# Fitting a minibinder to an acyl dehydratase

A binder at this site on a Pseudomonadota acyl dehydratase faces two kinds of chemistry. An exposed strand offers backbone hydrogen bonds, while neighbouring helices and loops mix greasy side chains with polar ones that are costly to bury unpaired.

Target sequence: MSELKSYEGYCVGASIGELTQAVDQSMIDAYADASGDINPLHIDPEFAKTTFFGRTIAHGLLTLAFVSRVLSAWNWQGWAYGGELNVSFLGPVYPGDTVRVSGDIEQIEKRKDGVYARCQLVCFCGERTVLKGFVISKISK

Starting minibinder, 92 residues: MKSKVPAEAFKEAFEAGELPGLADDKAFQAAAKYLAPLAPSPGATITIKFHRDEEKNTSTVDVELKEGDRRVSVKAILDEDDELLEIETKIN

Structure prediction before any mutation:
Amino acid sequence: MSELKSYEGYCVGASIGELTQAVDQSMIDAYADASGDINPLHIDPEFAKTTFFGRTIAHGLLTLAFVSRVLSAWNWQGWAYGGELNVSFLGPVYPGDTVRVSGDIEQIEKRKDGVYARCQLVCFCGERTVLKGFVISKISK
Amino acid sequence: MKSKVPAEAFKEAFEAGELPGLADDKAFQAAAKYLAPLAPSPGATITIKFHRDEEKNTSTVDVELKEGDRRVSVKAILDEDDELLEIETKIN
Repeated sequence: MSELKSYEGYCVGASIGELTQAVDQSMIDAYADASGDINPLHIDPEFAKTTFFGRTIAHGLLTLAFVSRVLSAWNWQGWAYGGELNVSFLGPVYPGDTVRVSGDIEQIEKRKDGVYARCQLVCFCGERTVLKGFVISKISK
Repeated sequence: MKSKVPAEAFKEAFEAGELPGLADDKAFQAAAKYLAPLAPSPGATITIKFHRDEEKNTSTVDVELKEGDRRVSVKAILDEDDELLEIETKIN
């Protein structure tokens, strides 16, 4: 196995895309309805007021869906063939926040069964990091 | 900031399986319904592994949530139309 600086148009250090997405309560409510995750932490302000957060917060999976939009635009074909997504949820996303998603190719690696890209991922709300992780995608064959 | 229109457009895309990278693999979108017990909070880590069997035209989504000592795992197998064939959930 060996590290590569580039492979067929993929380059270490290159951005895989960015997304800026405003989040409000109506979007959180729509996600709750669509996903079936109606936990009152996300949709009931009176319940949320009793929690550590003090307010409703977006579903972690809603934030992850924003990441998925960046991955799709980047040409996500590789993750369907043995990809991996690993993310840590580092902070809440509140109604009124704007989520900024970005990622870049951190490493390209030749393996026995193909060439793989590892991309780092991050989401910010203002200066707060709310999600961090990586995706591994097969970019060959 | 956008109002209702972005939320409705998002909902339509989610329901249509058009949530992107993950939506080109409708296995993740369909499996998201079965991942509801993984209501992750700050401090949690999710690992999602995807596999496609092109000969059988099936997709597998393996999800693990880790939060402190707690682990929740879901494995979903879907057919070519992203209809659920098999699902297993483990909670420790």

All structures and mutation effects here are computational predictions, not measurements.

## 1. What does S3R+A36G do?

Result: The variant ranks worse than the start. Binder position 3, in a loop, has no steady contact either way, and position 36 still only grazes target Asp37. Glycine may loosen helix 2, but its effect is not isolated.

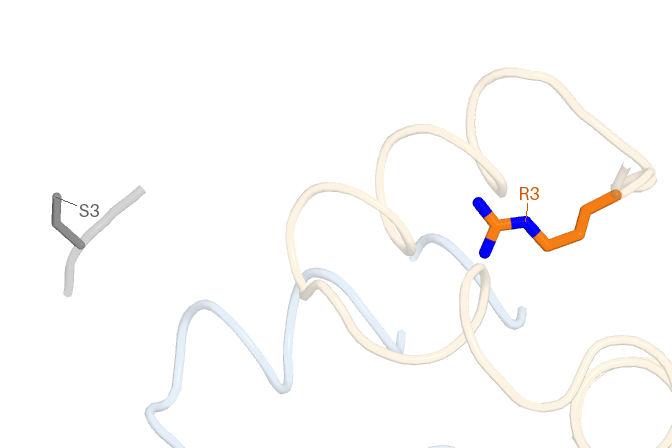
S3R, with the old binder overlaid on the new pose; old side chains are gray, new ones orange and target residues blue, though none is near enough here. These views use one predicted model apiece and draw its polar contacts as dashes; the text follows the consensus of the predictions, so the two can differ.

## 2. How does P20N+D25K fare?

Result: The pair is predicted to diminish binding. In this binder loop, Asn20 loses proline's contact with target Arg69, while Lys25 trades target Trp79 for Ser72 and Trp76. Losing proline's rigidity may contribute.

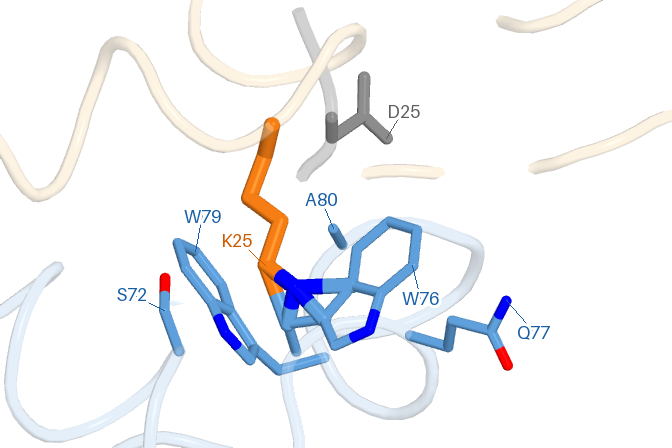
D25K with target Ser72, Trp76 and Trp79.

## 3. What about K4V+I48L+K49A+R52M?

Result: This variant is inferior by the score. On binder strand 1, Leu48 preserves the contacts with target Leu85, but Ala49 loses the packing against Glu84 and Met52 no longer brushes Ala80. Loop residue Val4 only grazes the target. New contacts near the binder's N-terminus apparently cannot compensate.

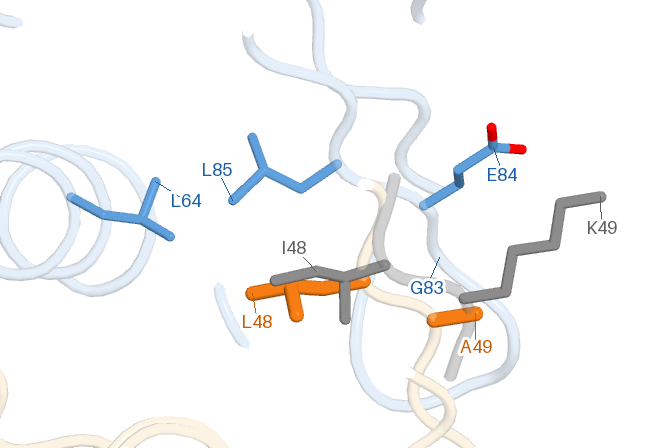
I48L+K49A with target Gly83, Glu84 and Leu85.

## 4. Does E54F help?

Result: It is predicted to be harmful. This binder loop position goes from grazing target Tyr81 to packing against it, while binder Pro42 loses target Pro92. An added aromatic contact need not improve the whole interface.

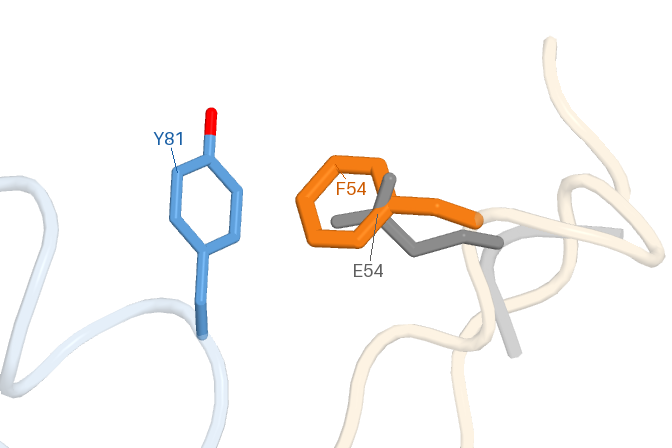
E54F with target Tyr81.

## 5. What follows from L22V+T45M+I46F+F50G?

Result: The variant ranks far worse, and its pose cannot be placed reliably. Beforehand, the binder's loop residue Leu22 meets target Ser68, and its strand residues Thr45, Ile46 and Phe50 engage target Ser88, Phe89 and Trp79, respectively. Removing a hydrogen-bonding hydroxyl and an aromatic ring while reshaping the other side chains may disrupt too much at once.

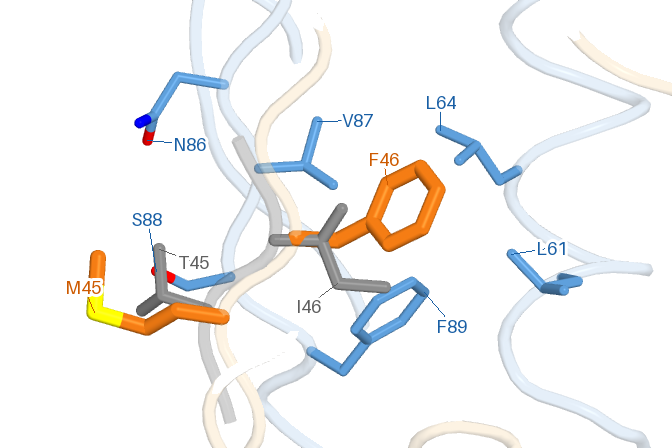
T45M+I46F with target Leu61, Val87, Ser88 and Phe89.

## 6. What does A44I change?

Result: This is expected to be a weaker binder. The strand position keeps its backbone hydrogen bond to target Phe89, and the larger side chain gains nothing. Binder Asp25 loses target Trp79, but the local contacts offer no explanation.

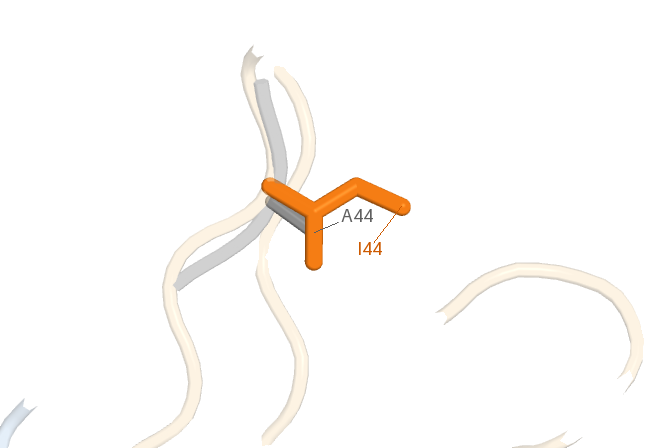
A44I, with no target residue near enough to draw.

## 7. How does I46M compare?

Result: It ranks better and becomes the current lead. Binder Met46 keeps the strand's backbone bond to target Val87 but packs against Leu61 instead of Phe89, and the pose shifts. A flexible, unbranched side chain may reach that hydrophobic helix more easily.

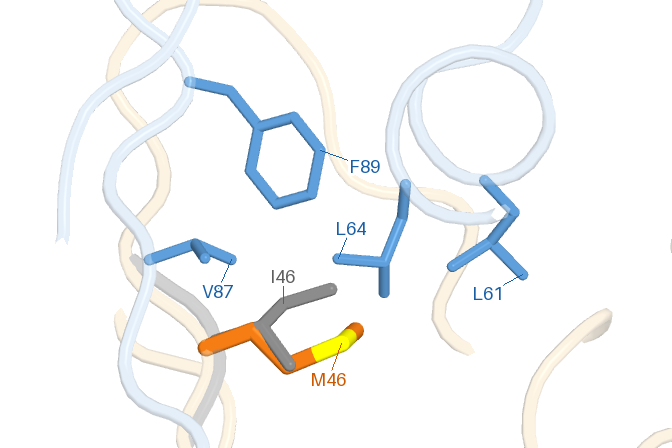
I46M with target Leu61, Leu64, Val87 and Phe89.

## 8. Does K33R+A36I make a difference?

Result: The pair is predicted to be harmless but no improvement, and is not kept. In binder helix 2, Ile36 rests against target Ser35, which alanine only grazes. Position 33 has no steady contact either way.

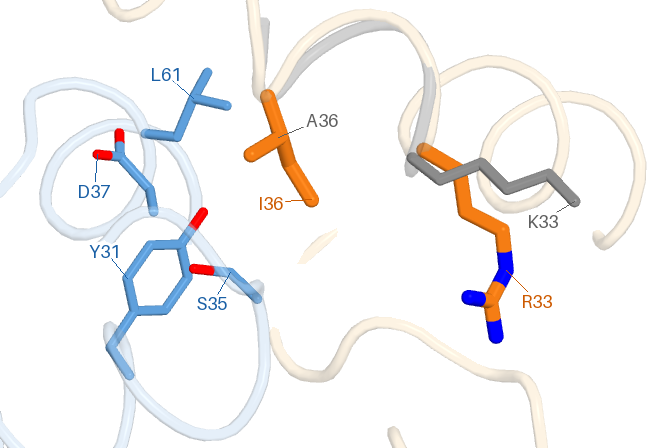
K33R+A36I with target Tyr31, Ser35, Asp37 and Leu61.

## 9. What does A23G+Q29L+K33R+F50M do?

Result: The set is predicted to boost binding and joins the current lead. Of these binder positions, only 50 steadily touches the target: methionine keeps Ala80 and the backbone bond to Gly83, but gives up Trp79 and Gly82. The pose shifts, bringing binder Pro20 onto target Met27. That resettling may help, though no single mutation can take credit.

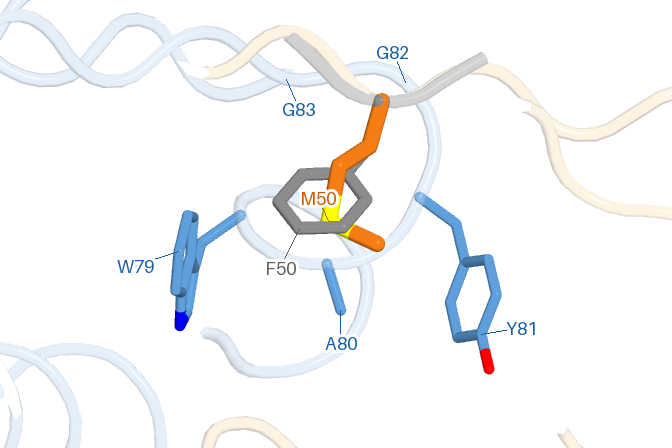
F50M with target Trp79, Ala80, Gly82 and Gly83.

## 10. Where does M50R+D82A rank?

Result: It ranks about level, so the current lead stays. Binder Arg50 regains target Trp79 and Gly82, while Ala82, in a binder loop, loses aspartate's hydrogen bond to target Tyr81. Gains and losses may cancel.

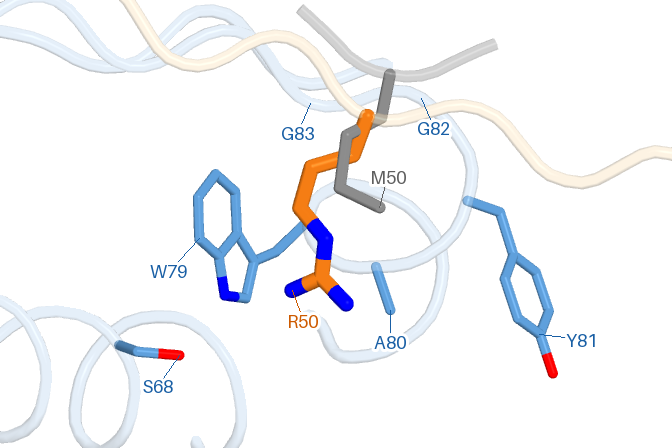
M50R with target Trp79, Ala80, Tyr81 and Gly82.

## 11. How does L22E+A39I+I48V+K49L fare?

Result: A much weaker binder is expected. The binder's Val48 and Leu49 preserve the strand contacts, and loop residue Ile39 adds target Leu41, His42 and Ile57. However, Glu22 loses leucine's packing against target Ala65. Placing a charge at that nonpolar contact is a plausible cost.

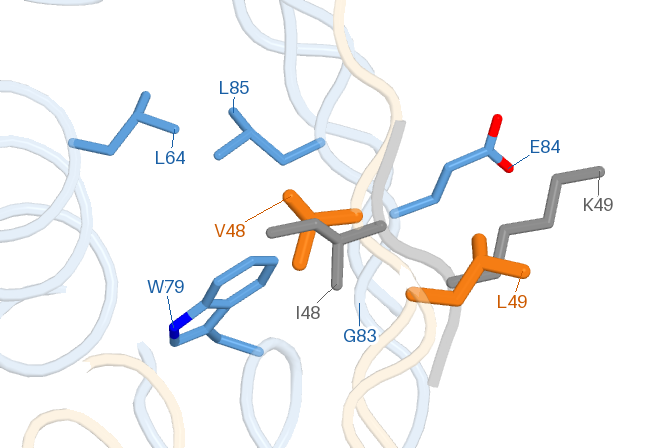
I48V+K49L with target Leu64, Glu84 and Leu85.

## 12. What about F10Y+E18D+L19M+A27L?

Result: Predicted binding is essentially unchanged, and the set is dropped. Binder Tyr10, in helix 1, loses target Tyr31 and Ala34. Binder positions 19 and 27 stop packing against target Ala30 and Trp76, and 18 stays out of contact. New contacts, including binder Phe14 against target Tyr31, may compensate.

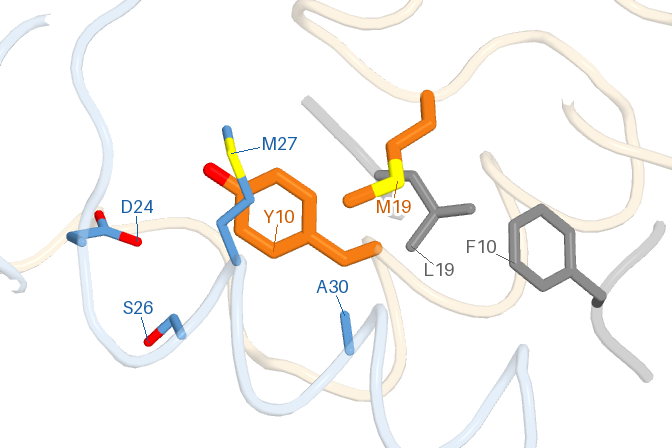
F10Y+L19M with target Ser26, Met27 and Ala30, the old binder overlaid on the new pose.

## 13. What does A36I do alone?

Result: It is superior by the score and is carried forward. The larger helix 2 side chain turns a glancing touch on target Ser35 into packing, probably filling spare space. The same contact brings no gain in variant 8, so its value seems to depend on the surrounding sequence and pose.

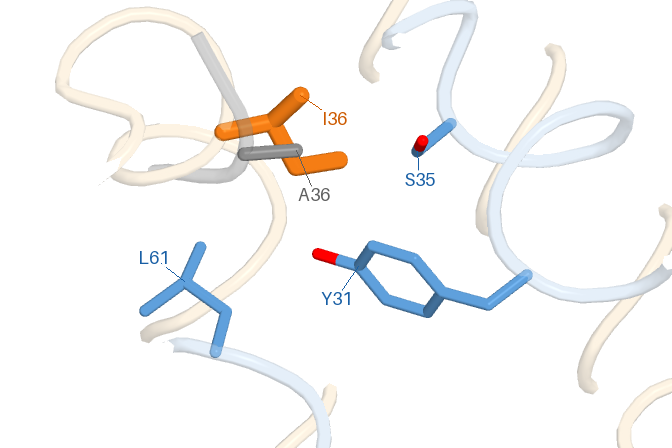
A36I with target Tyr31, Ser35 and Leu61.

## 14. Does P20S+D82T help?

Result: The pair ranks worse. In the binder's loops, Ser20 loses target Met27 and Thr82 loses a faint contact with Tyr81. Binder Phe10 also leaves target Tyr31, Ala34 and Ser35. As in variant 2, proline may hold a useful loop shape, though neither variant isolates it.

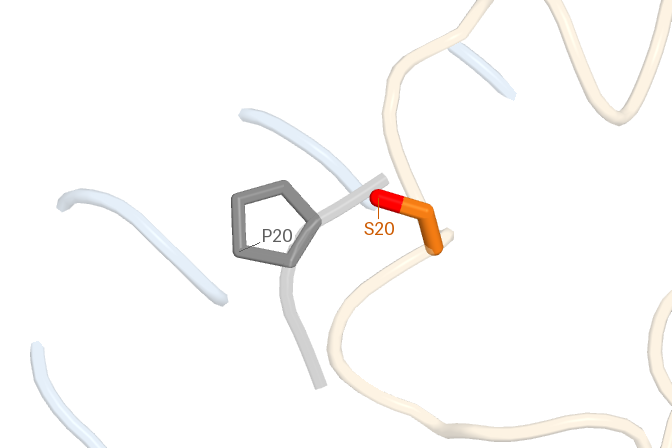
P20S, with the old binder overlaid on the new pose and no target residue near enough to draw.

## 15. What happens with M46I?

Result: The reversal is predicted to diminish binding sharply. Binder Ile46 keeps the backbone bond and packs against target Val87 and Phe89, but loses Leu61. Together with variant 7, this suggests that methionine's shape matters beyond simple hydrophobicity.

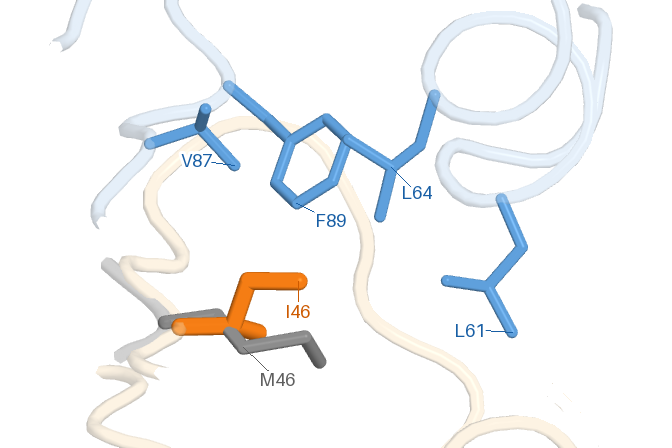
M46I with target Leu61, Val87 and Phe89.

## 16. How does F28L compare?

Result: It is far inferior by the score. In binder helix 2, phenylalanine spans target Ala65 and Ser68, whereas leucine keeps only Ser68. The preceding binder loop also loses contacts, including Gly21's backbone hydrogen bond to target Arg69. The broad ring may brace this whole region.

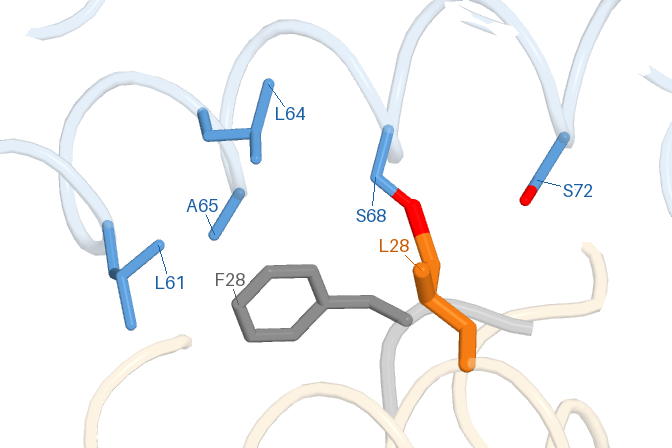
F28L with target Leu61, Ala65 and Ser68.

## 17. What does E18K+P42Y change?

Result: The pair is predicted to be helpful and is kept. Both sit in binder loops. Tyr42 retains proline's contacts with target Phe53, Gly91 and Pro92 and adds Leu90, while position 18 still only skims target Ala30. The larger ring is the likelier contributor, but the two are not tested separately.

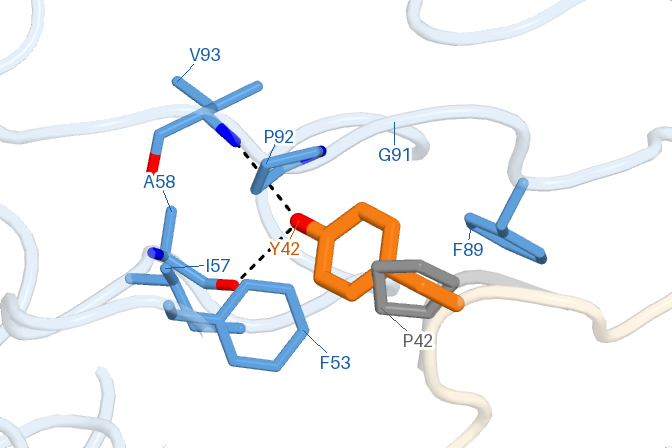
P42Y with target Phe53, Phe89, Gly91 and Pro92.

## What this target wants

Variant 17 is the best design overall. It carries E18K+A23G+Q29L+K33R+A36I+P42Y+I46M+F50M, ranks far better than the start and has a confidently predicted interface.

Final sequence: MKSKVPAEAFKEAFEAGKLPGLGDDKAFLAAARYLIPLAPSYGATMTIKMHRDEEKNTSTVDVELKEGDRRVSVKAILDEDDELLEIETKIN

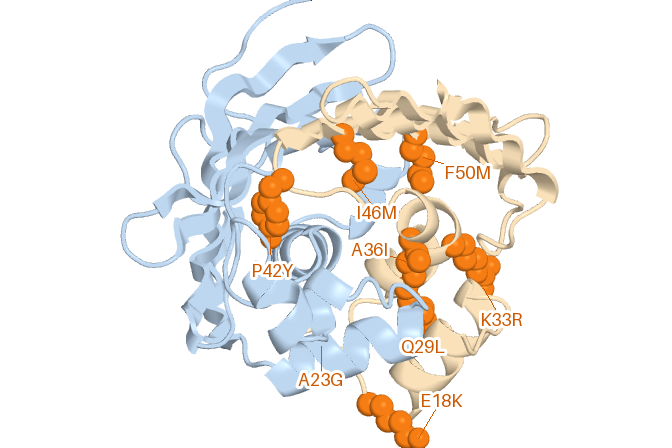
The final complex, with the target pale blue, the binder pale orange and side chains that differ from the start as orange spheres.

The predictions favor a binder strand, positions 43 to 50, paired backbone to backbone with the target from Phe89 to Gly83. Along it, binder Thr45 and Thr47 hydrogen-bond to target Ser88 and Asn86.

The clearest side-chain preferences in the binder are flexible methionine at 46, which ends up against target Val87 and Phe89, and phenylalanine at 28, against Leu61, Ala65 and Ser68. Isoleucine at 36 suits target Ser35 in the later background. Tyrosine at 42 and proline at 20 also look favorable, though that evidence comes from combined mutations.

The predictions argue against isoleucine at binder positions 44 and 46, leucine at 28 and phenylalanine at 54. Less certainly, they disfavor a negative charge at 22 and glycine at 36 or 50.